Engineer: The target is a bacterial aspartyl/asparaginyl/proline hydroxylase domain-containing protein: MNKFFYELPLDSYYEPKLMKIIHSKKTDWIKYFNFDATLVFPDILTRDPFYNWLFRNHPFKAGILRLPPHTIYNWHKDSNRGVCVNYLINHNSNNDHCFFRDKQEVAHTITELYYTPGTRFLFNNQEEHMVINLDTTRYLLTVEFIEDKNKLTYRQLLDEIKEEYEPIQKG

The starting design is a 78-residue minibinder: MAKIKRIYLGEVKKDGSTTLDIELEEGIKIKINEKGDKSKIFLSKDEKEIKKFNVKDDKEMAKVFKEVIKEAEELLKQ

Structure prediction before any mutation:
Amino acid sequence: MNKFFYELPLDSYYEPKLMKIIHSKKTDWIKYFNFDATLVFPDILTRDPFYNWLFRNHPFKAGILRLPPHTIYNWHKDSNRGVCVNYLINHNSNNDHCFFRDKQEVAHTITELYYTPGTRFLFNNQEEHMVINLDTTRYLLTVEFIEDKNKLTYRQLLDEIKEEYEPIQKG
Amino acid sequence: MAKIKRIYLGEVKKDGSTTLDIELEEGIKIKINEKGDKSKIFLSKDEKEIKKFNVKDDKEMAKVFKEVIKEAEELLKQ
Repeated sequence: MNKFFYELPLDSYYEPKLMKIIHSKKTDWIKYFNFDATLVFPDILTRDPFYNWLFRNHPFKAGILRLPPHTIYNWHKDSNRGVCVNYLINHNSNNDHCFFRDKQEVAHTITELYYTPGTRFLFNNQEEHMVINLDTTRYLLTVEFIEDKNKLTYRQLLDEIKEEYEPIQKG
Repeated sequence: MAKIKRIYLGEVKKDGSTTLDIELEEGIKIKINEKGDKSKIFLSKDEKEIKKFNVKDDKEMAKVFKEVIKEAEELLKQ
């Protein structure tokens, strides 16, 4: 198990309201240096059992990050978030790539996170990561917990999720 | 449009520099070499260097990368 990300053991996720948001001309996209973003109210998400549980335990804001074709969001760590939950909305082509690295480890390796349709990932925002997007516009649903990196870490939330969603099976 | 066939994960060298190798169709490759705050991007075709791009910082990286992809697409048309 790596320290960068974890594929959540959940049923495939689909929320048609997200598709409406990304295709609507009324959607308000805020431009940042490396991406665009729009707000998603948590109530759109909390009808899903996992997002409902997540919100009750760690309230969050949610948003969709938009990355145009032929772009790179170079190596960085998030300034505020310790951990998030990510879901790639638009069934991307095979030409978007998300990488992690830890330059302080002896075997300085690069690890790729492979998004697949319907999958959700716990994502360590405090490890260095980057995105390369080539073919199509990339839409990523993500969360920002009210608890920042100093109050909620990847390891903490991973342990909580495993306890809730990977308990000892009933025999 | 440029199509990635393969991305080779690069290595981190002892001097702190890193590489990321991107293989496209038709023998076109993009190598991103990062050292400190600066990066160099090498565009090659069939193992011959076509163009080198210097990148001074993150702000420039996004802009230069688009130029690299545009040059790669032009090579694919030849």

Where do they meet?

Analyst: Mostly on the target's strands. The binder's first helix lies against target His70, Ile72, Ile132 and nearby Leu134, while its strands reach target Phe99, Arg101, Ile110 and Met130. All structures and binding effects here are computed and would need confirming by experiment.

Engineer: The starting design is our incumbent, the best so far. Imagine a mutant with K3R, L20F and F65K. How does its affinity compare?

Analyst: It is predicted to be far lower. Originally, binder Phe65 nestles among target His70, Thr71, Ile72, Ile132 and Leu134, binder Leu20 meets target Ile110 and Met130, and binder Lys3 grazes target Asn95. The mutant cannot be placed reliably. Burying a charge at 65 is a plausible cause, though no mutation is isolated.

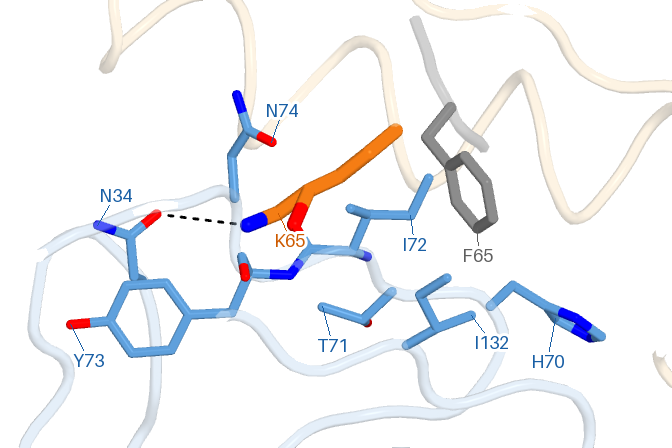
F65K, with the old side chain gray, the new one orange, and target residues including His70, Ile72 and Ile132 blue. Throughout, dashed lines are the polar contacts of just the one model drawn; only those that persist from model to model count as bonds in the text.

Engineer: Would a mutant with I4V, L9R and E34P lose grip?

Analyst: Yes, its modelled grip loosens greatly, and no convincing pose remains. In the incumbent, binder Ile4 rests on target Asn95 and Leu134, binder Leu9 covers target Phe99 and Ile110, and binder Glu34 pairs with target Arg101. Arginine may suit that greasy patch poorly, while proline removes a charge and could distort the third strand.

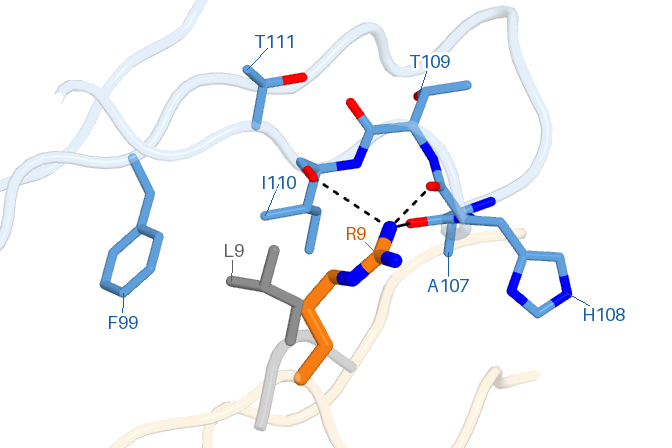
L9R beside target Phe99, His108 and Ile110.

Engineer: Does A62M, in the helix, favour or disfavour binding?

Analyst: Neither, by prediction. Alanine skims target Ile72, whereas methionine reaches target Asn34 to no evident benefit. The incumbent stays.

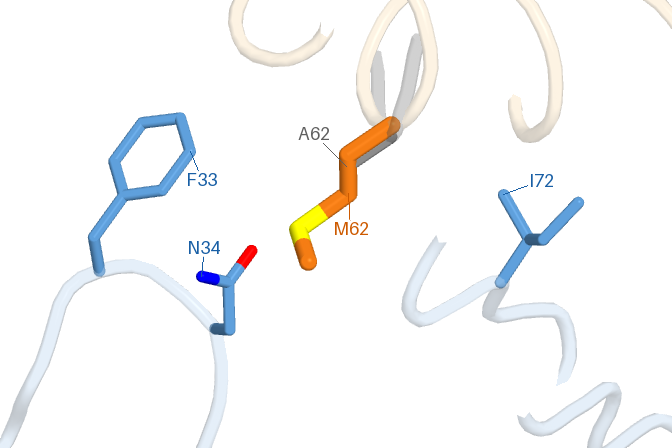
A62M with target Phe33, Asn34 and Ile72.

Engineer: Suppose only A2L changes, in the N-terminal loop. What happens to affinity?

Analyst: Predicted affinity is higher, and this becomes the incumbent. Alanine brushes target Asp135; leucine instead makes a backbone hydrogen bond to target Asn95. Its side chain cannot form that bond, so it may help by shifting the loop. The gain comes despite binder Ile7 leaving target His97 and binder Thr18 losing its hydrogen bond to target Arg101.

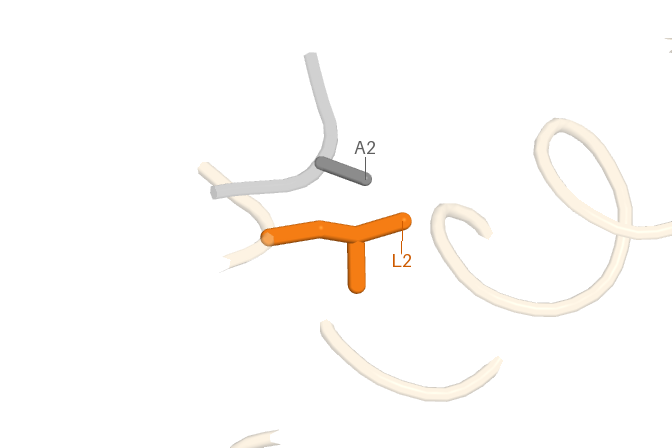
A2L, with no target residue near enough to draw.

Engineer: Would E11L, in a loop, cost any grip?

Analyst: Yes, the grip is expected to loosen. Neither side chain holds a lasting contact with the target, so the contacts don't explain it.

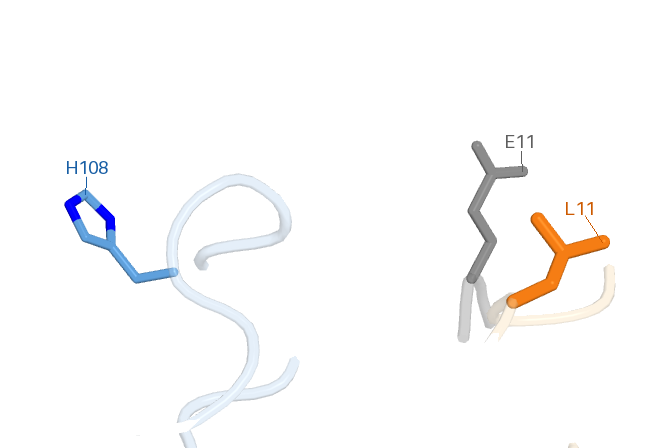
E11L near target His108.

Engineer: Is L20I, on the second strand, favourable for binding?

Analyst: It is computed to disfavour binding. Leucine here rests on target Met130, and isoleucine adds target Trp75 and Ile110. Binder Ile7 and Thr18 regain their earlier contacts, but binder Glu34 loses a hydrogen bond to target Asn74. Branching nearer the backbone may alter how the strand sits; touching more residues need not mean fitting better.

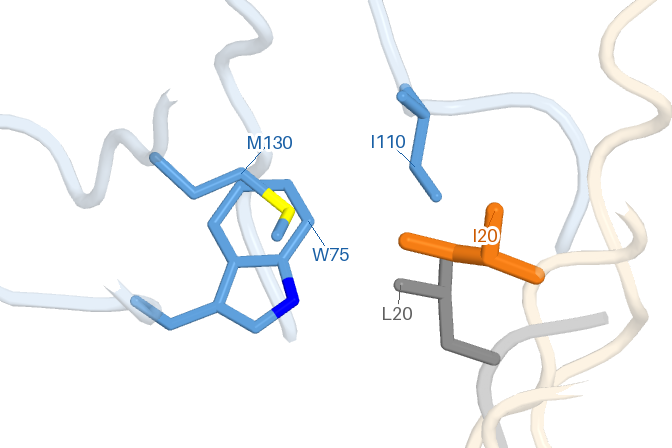
L20I against target Trp75, Ile110 and Met130.

Engineer: Picture the incumbent with G36D. How does affinity compare?

Analyst: Lower, in the prediction. This loop position has no stable target contact either way, yet binder Leu2 loses its bond to target Asn95, and binder Leu9 leaves target His108. Perhaps glycine allows a loop shape that aspartate strains.

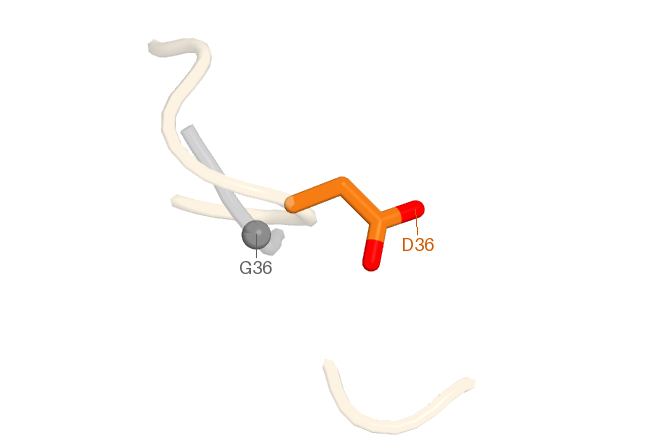
G36D, with no target residue within drawing range.

Engineer: Would L20I, I50L and M61L together loosen the grip?

Analyst: Yes, the predicted grip weakens. Binder residue 20 keeps target Met130 and adds Trp75, while helix residue 61 keeps target Asn74 but gives up Ile72. Residue 50, on the binder's fifth strand, stays out of the interface. Lost hydrophobic packing could matter, but L20I is already unfavourable alone.

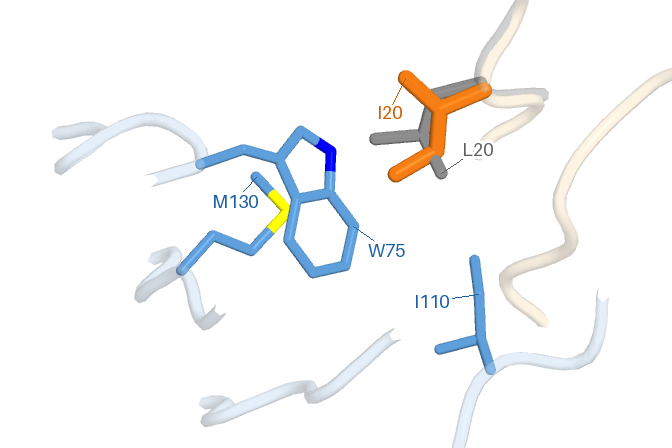
L20I in the combined mutant, with target Trp75, Ile110 and Met130.

Engineer: Does S39N, on the fourth strand, help or hinder binding?

Analyst: It favours binding in the model and joins A2L in the incumbent. Serine has no persistent contact, and the longer asparagine only grazes target Asn74, so the benefit may be indirect. Binder Ile4 gains a backbone hydrogen bond to target Asn95, and binder Ile7 and Thr18 settle on target His97 and His108, respectively. Hydrogen bonds from binder Glu34 and Glu73 to target Asn74 and His70 disappear.

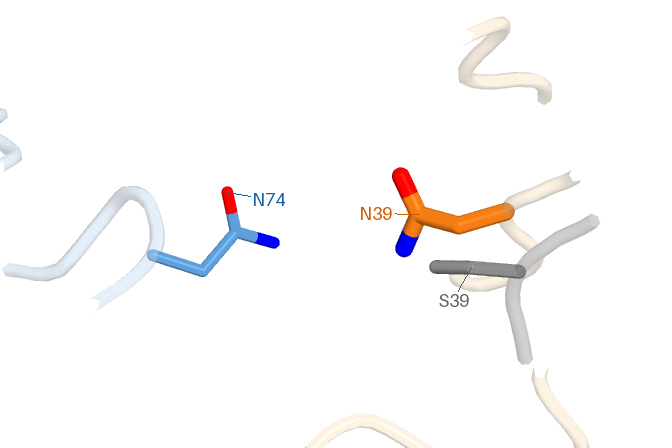
S39N next to target Asn74.

Engineer: Imagine L20I alone on this incumbent. Where does affinity land?

Analyst: Far lower, as computed. The side chain trades target Met130 for Trp75, and binder Ile7 slips off target His97. The two isomers are similarly greasy, which points to shape as the problem.

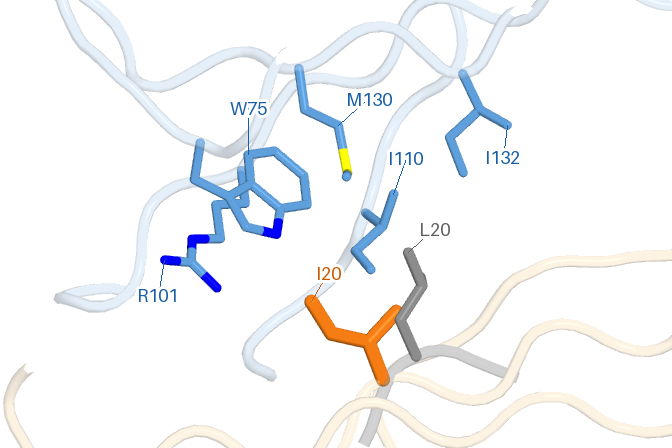
L20I amid target Trp75, Arg101, Ile110, Met130 and Ile132.

Engineer: If I7V, L20I and A62Q are combined, does the binder lose grip?

Analyst: Yes, its modelled grip loosens. Binder residue 7 keeps target Phe99 but loses His97, and binder residue 20 again swaps target Met130 for Trp75. Glutamine at 62 firms up alanine's faint contacts with target Thr71 and Ile72, hydrogen bonding to the latter's backbone. Binder Met1 and Ile4 also gain target Asp135 and Ile132. These additions may simply fail to offset L20I.

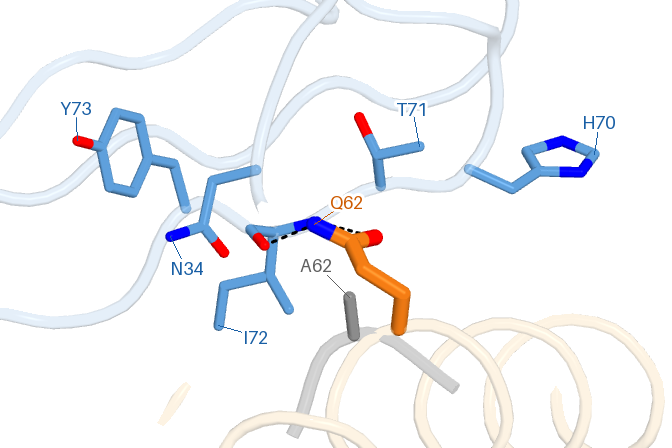
A62Q alongside target His70, Thr71 and Ile72.

Engineer: How does I32V, on the third strand, bear on binding?

Analyst: It is predicted to disfavour it. Valine, a carbon shorter, loses isoleucine's light touch on target Ile72, and binder Glu34 loses a salt bridge to target Lys103. The larger side chain may help position that strand.

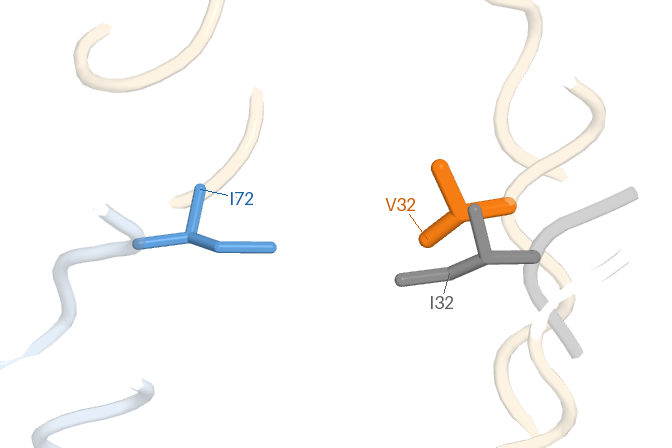
I32V near target Ile72.

Engineer: Take a mutant differing only by M61L. How does its affinity compare?

Analyst: Expected affinity is lower. Both side chains lie against target Ile72 and Asn74. Binder Lys66 and Glu73 gain contacts with target His70, while binder Thr18 leaves target His108. That offers no clear explanation, though flexible, unbranched methionine may fit better.

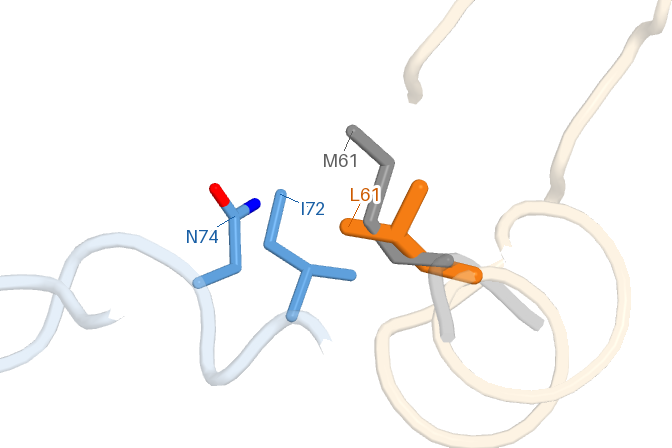
M61L against target Ile72 and Asn74.

Engineer: Would V12N, L20I and A62Q weaken the hold?

Analyst: Yes, the predicted hold is much looser. Binder loop residue 12 loses its glancing contact with target His108. Binder Ile20 keeps target Met130 and adds Phe99 and Ile132, and binder Gln62 bonds to target Ile72's backbone. Binder Leu2 gains a backbone bond to target Asp135, but binder Leu9 and Ile69 leave target His108 and Leu134. The mutations' effects cannot be separated.

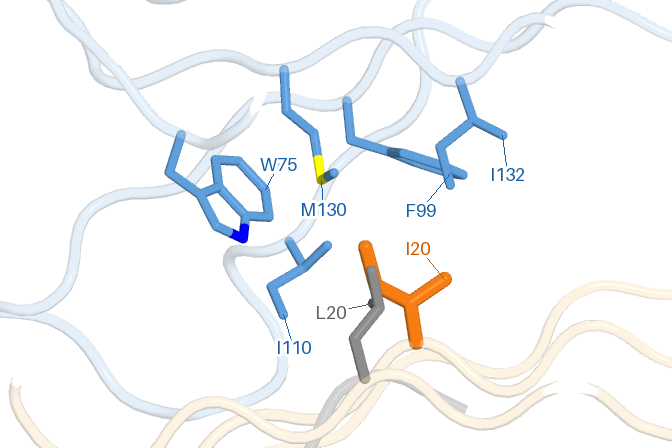
L20I among target Trp75, Phe99, Ile110, Met130 and Ile132.

Engineer: Does E11V favour or disfavour binding?

Analyst: It disfavours binding, by prediction. Unlike glutamate, valine reaches target His108, but binder Thr18 loses that same partner and binder Ile7 loses target His97. Since leucine also fares worse here, this loop may prefer a charged or polar residue.

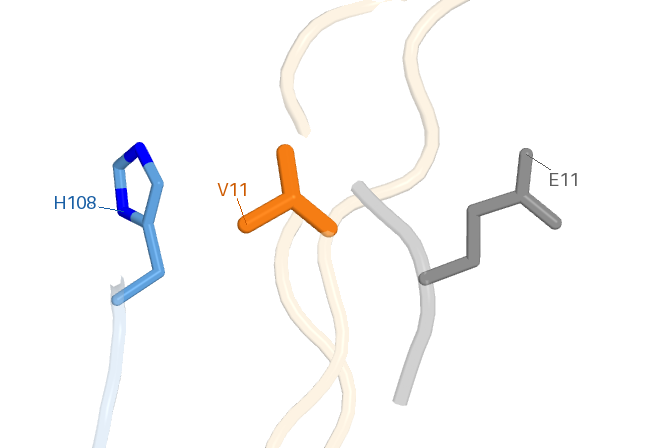
E11V near target His108, with the old binder laid onto the new pose.

Engineer: Consider M61R alone. What becomes of affinity?

Analyst: Computed affinity falls steeply. Methionine sits against target Ile72 and Asn74, whereas the arginine mutant has no trustworthy pose. A bulky, charged group is probably hard to accommodate against that isoleucine.

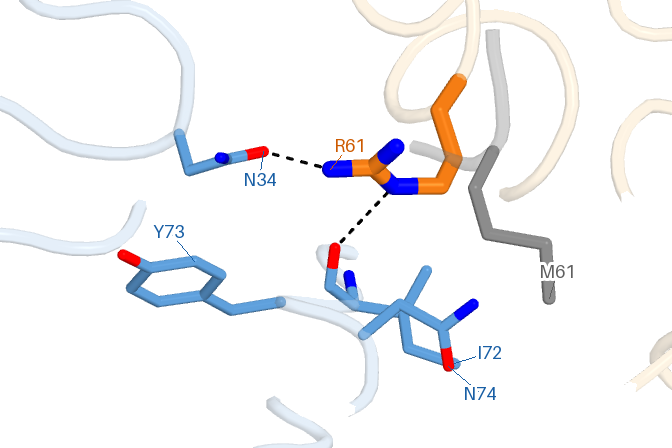
M61R with target Asn34, Ile72, Tyr73 and Asn74.

Engineer: Would a mutant with K3L, I7V and K66Q lose grip?

Analyst: No, its predicted grip tightens, and all three mutations enter the incumbent. Binder Leu3 rests against target Asn95, which lysine only brushes. On the first strand, Val7 keeps target Phe99 and exchanges His97 for the more hydrophobic Ile110. In the helix, Gln66 skims target Pro68 through Thr71, where lysine grazes just His70. Better packing or less positive charge could contribute, but no single mutation can take the credit.

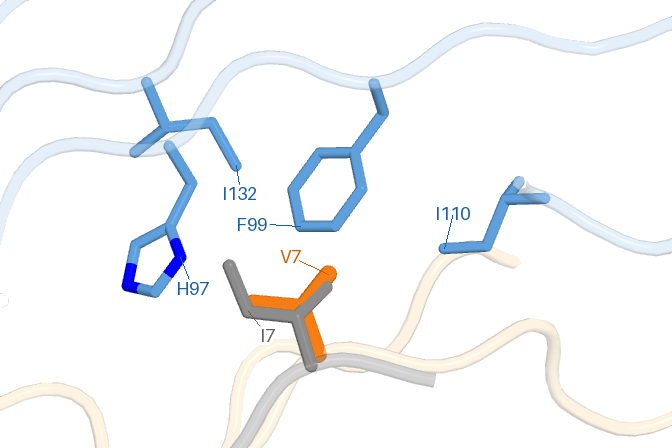
I7V beside target His97, Phe99, Ile110 and Ile132.

Engineer: Is D46N, in a loop, favourable or unfavourable for binding?

Analyst: Neither, in the model. Aspartate and asparagine both lack a sustained target contact, so removing the charge appears to matter little. The incumbent stays.

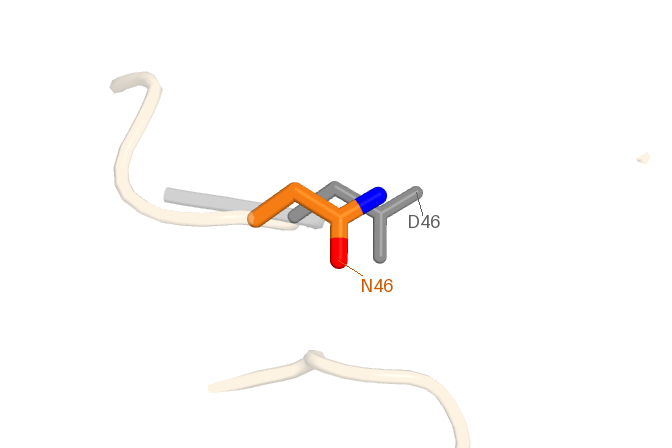
D46N, with no target residue close enough to show.

Engineer: Which design is best overall?

Analyst: The one carrying A2L, K3L, I7V, S39N and K66Q, which has a confidently modelled interface and is predicted to bind far better than the start: MLLIKRVYLGEVKKDGSTTLDIELEEGIKIKINEKGDKNKIFLSKDEKEIKKFNVKDDKEMAKVFQEVIKEAEELLKQ

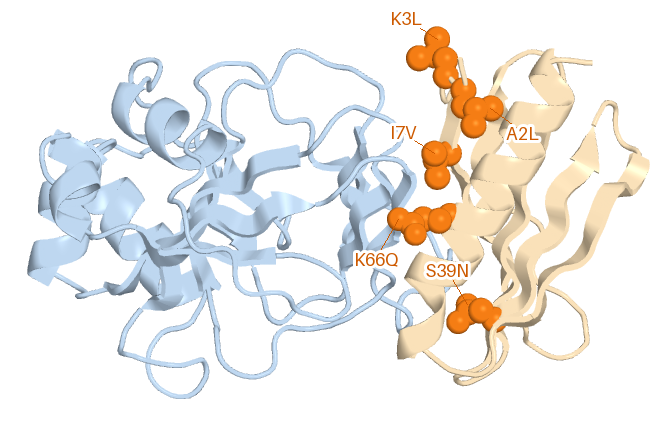
The final complex, with the target pale blue, the binder pale orange and side chains that differ from the start as orange spheres.

Engineer: What does this target want from a binder?

Analyst: The predictions favour hydrophobic packing with polar anchors at its edges. On the binder's helix, that means aromatic Phe65 among target His70, Ile72, Ile132 and Leu134, flanked by aliphatic Ile69 and flexible Met61. On its strands, aliphatic Val7 and Leu9 cover the patch around target Ile110, while binder Leu20 and Ile22 meet target Met130 and Ile132.

At the edges, they favour hydrophobic binder residues 2 to 4, with backbone hydrogen bonds to target Asn95, an acidic binder Glu34 facing target Arg101 and Lys103, and asparagine at binder position 39.

They argue against isoleucine at binder position 20, leucine or arginine at 61, greasy residues at 11, valine at 32 and aspartate at 36. Positive charges at 9 and 65 and proline at 34 are also suspect, although they appear only in combined mutants. An added contact is no assurance of better predicted binding, so weigh it against what the rest of the interface gives up.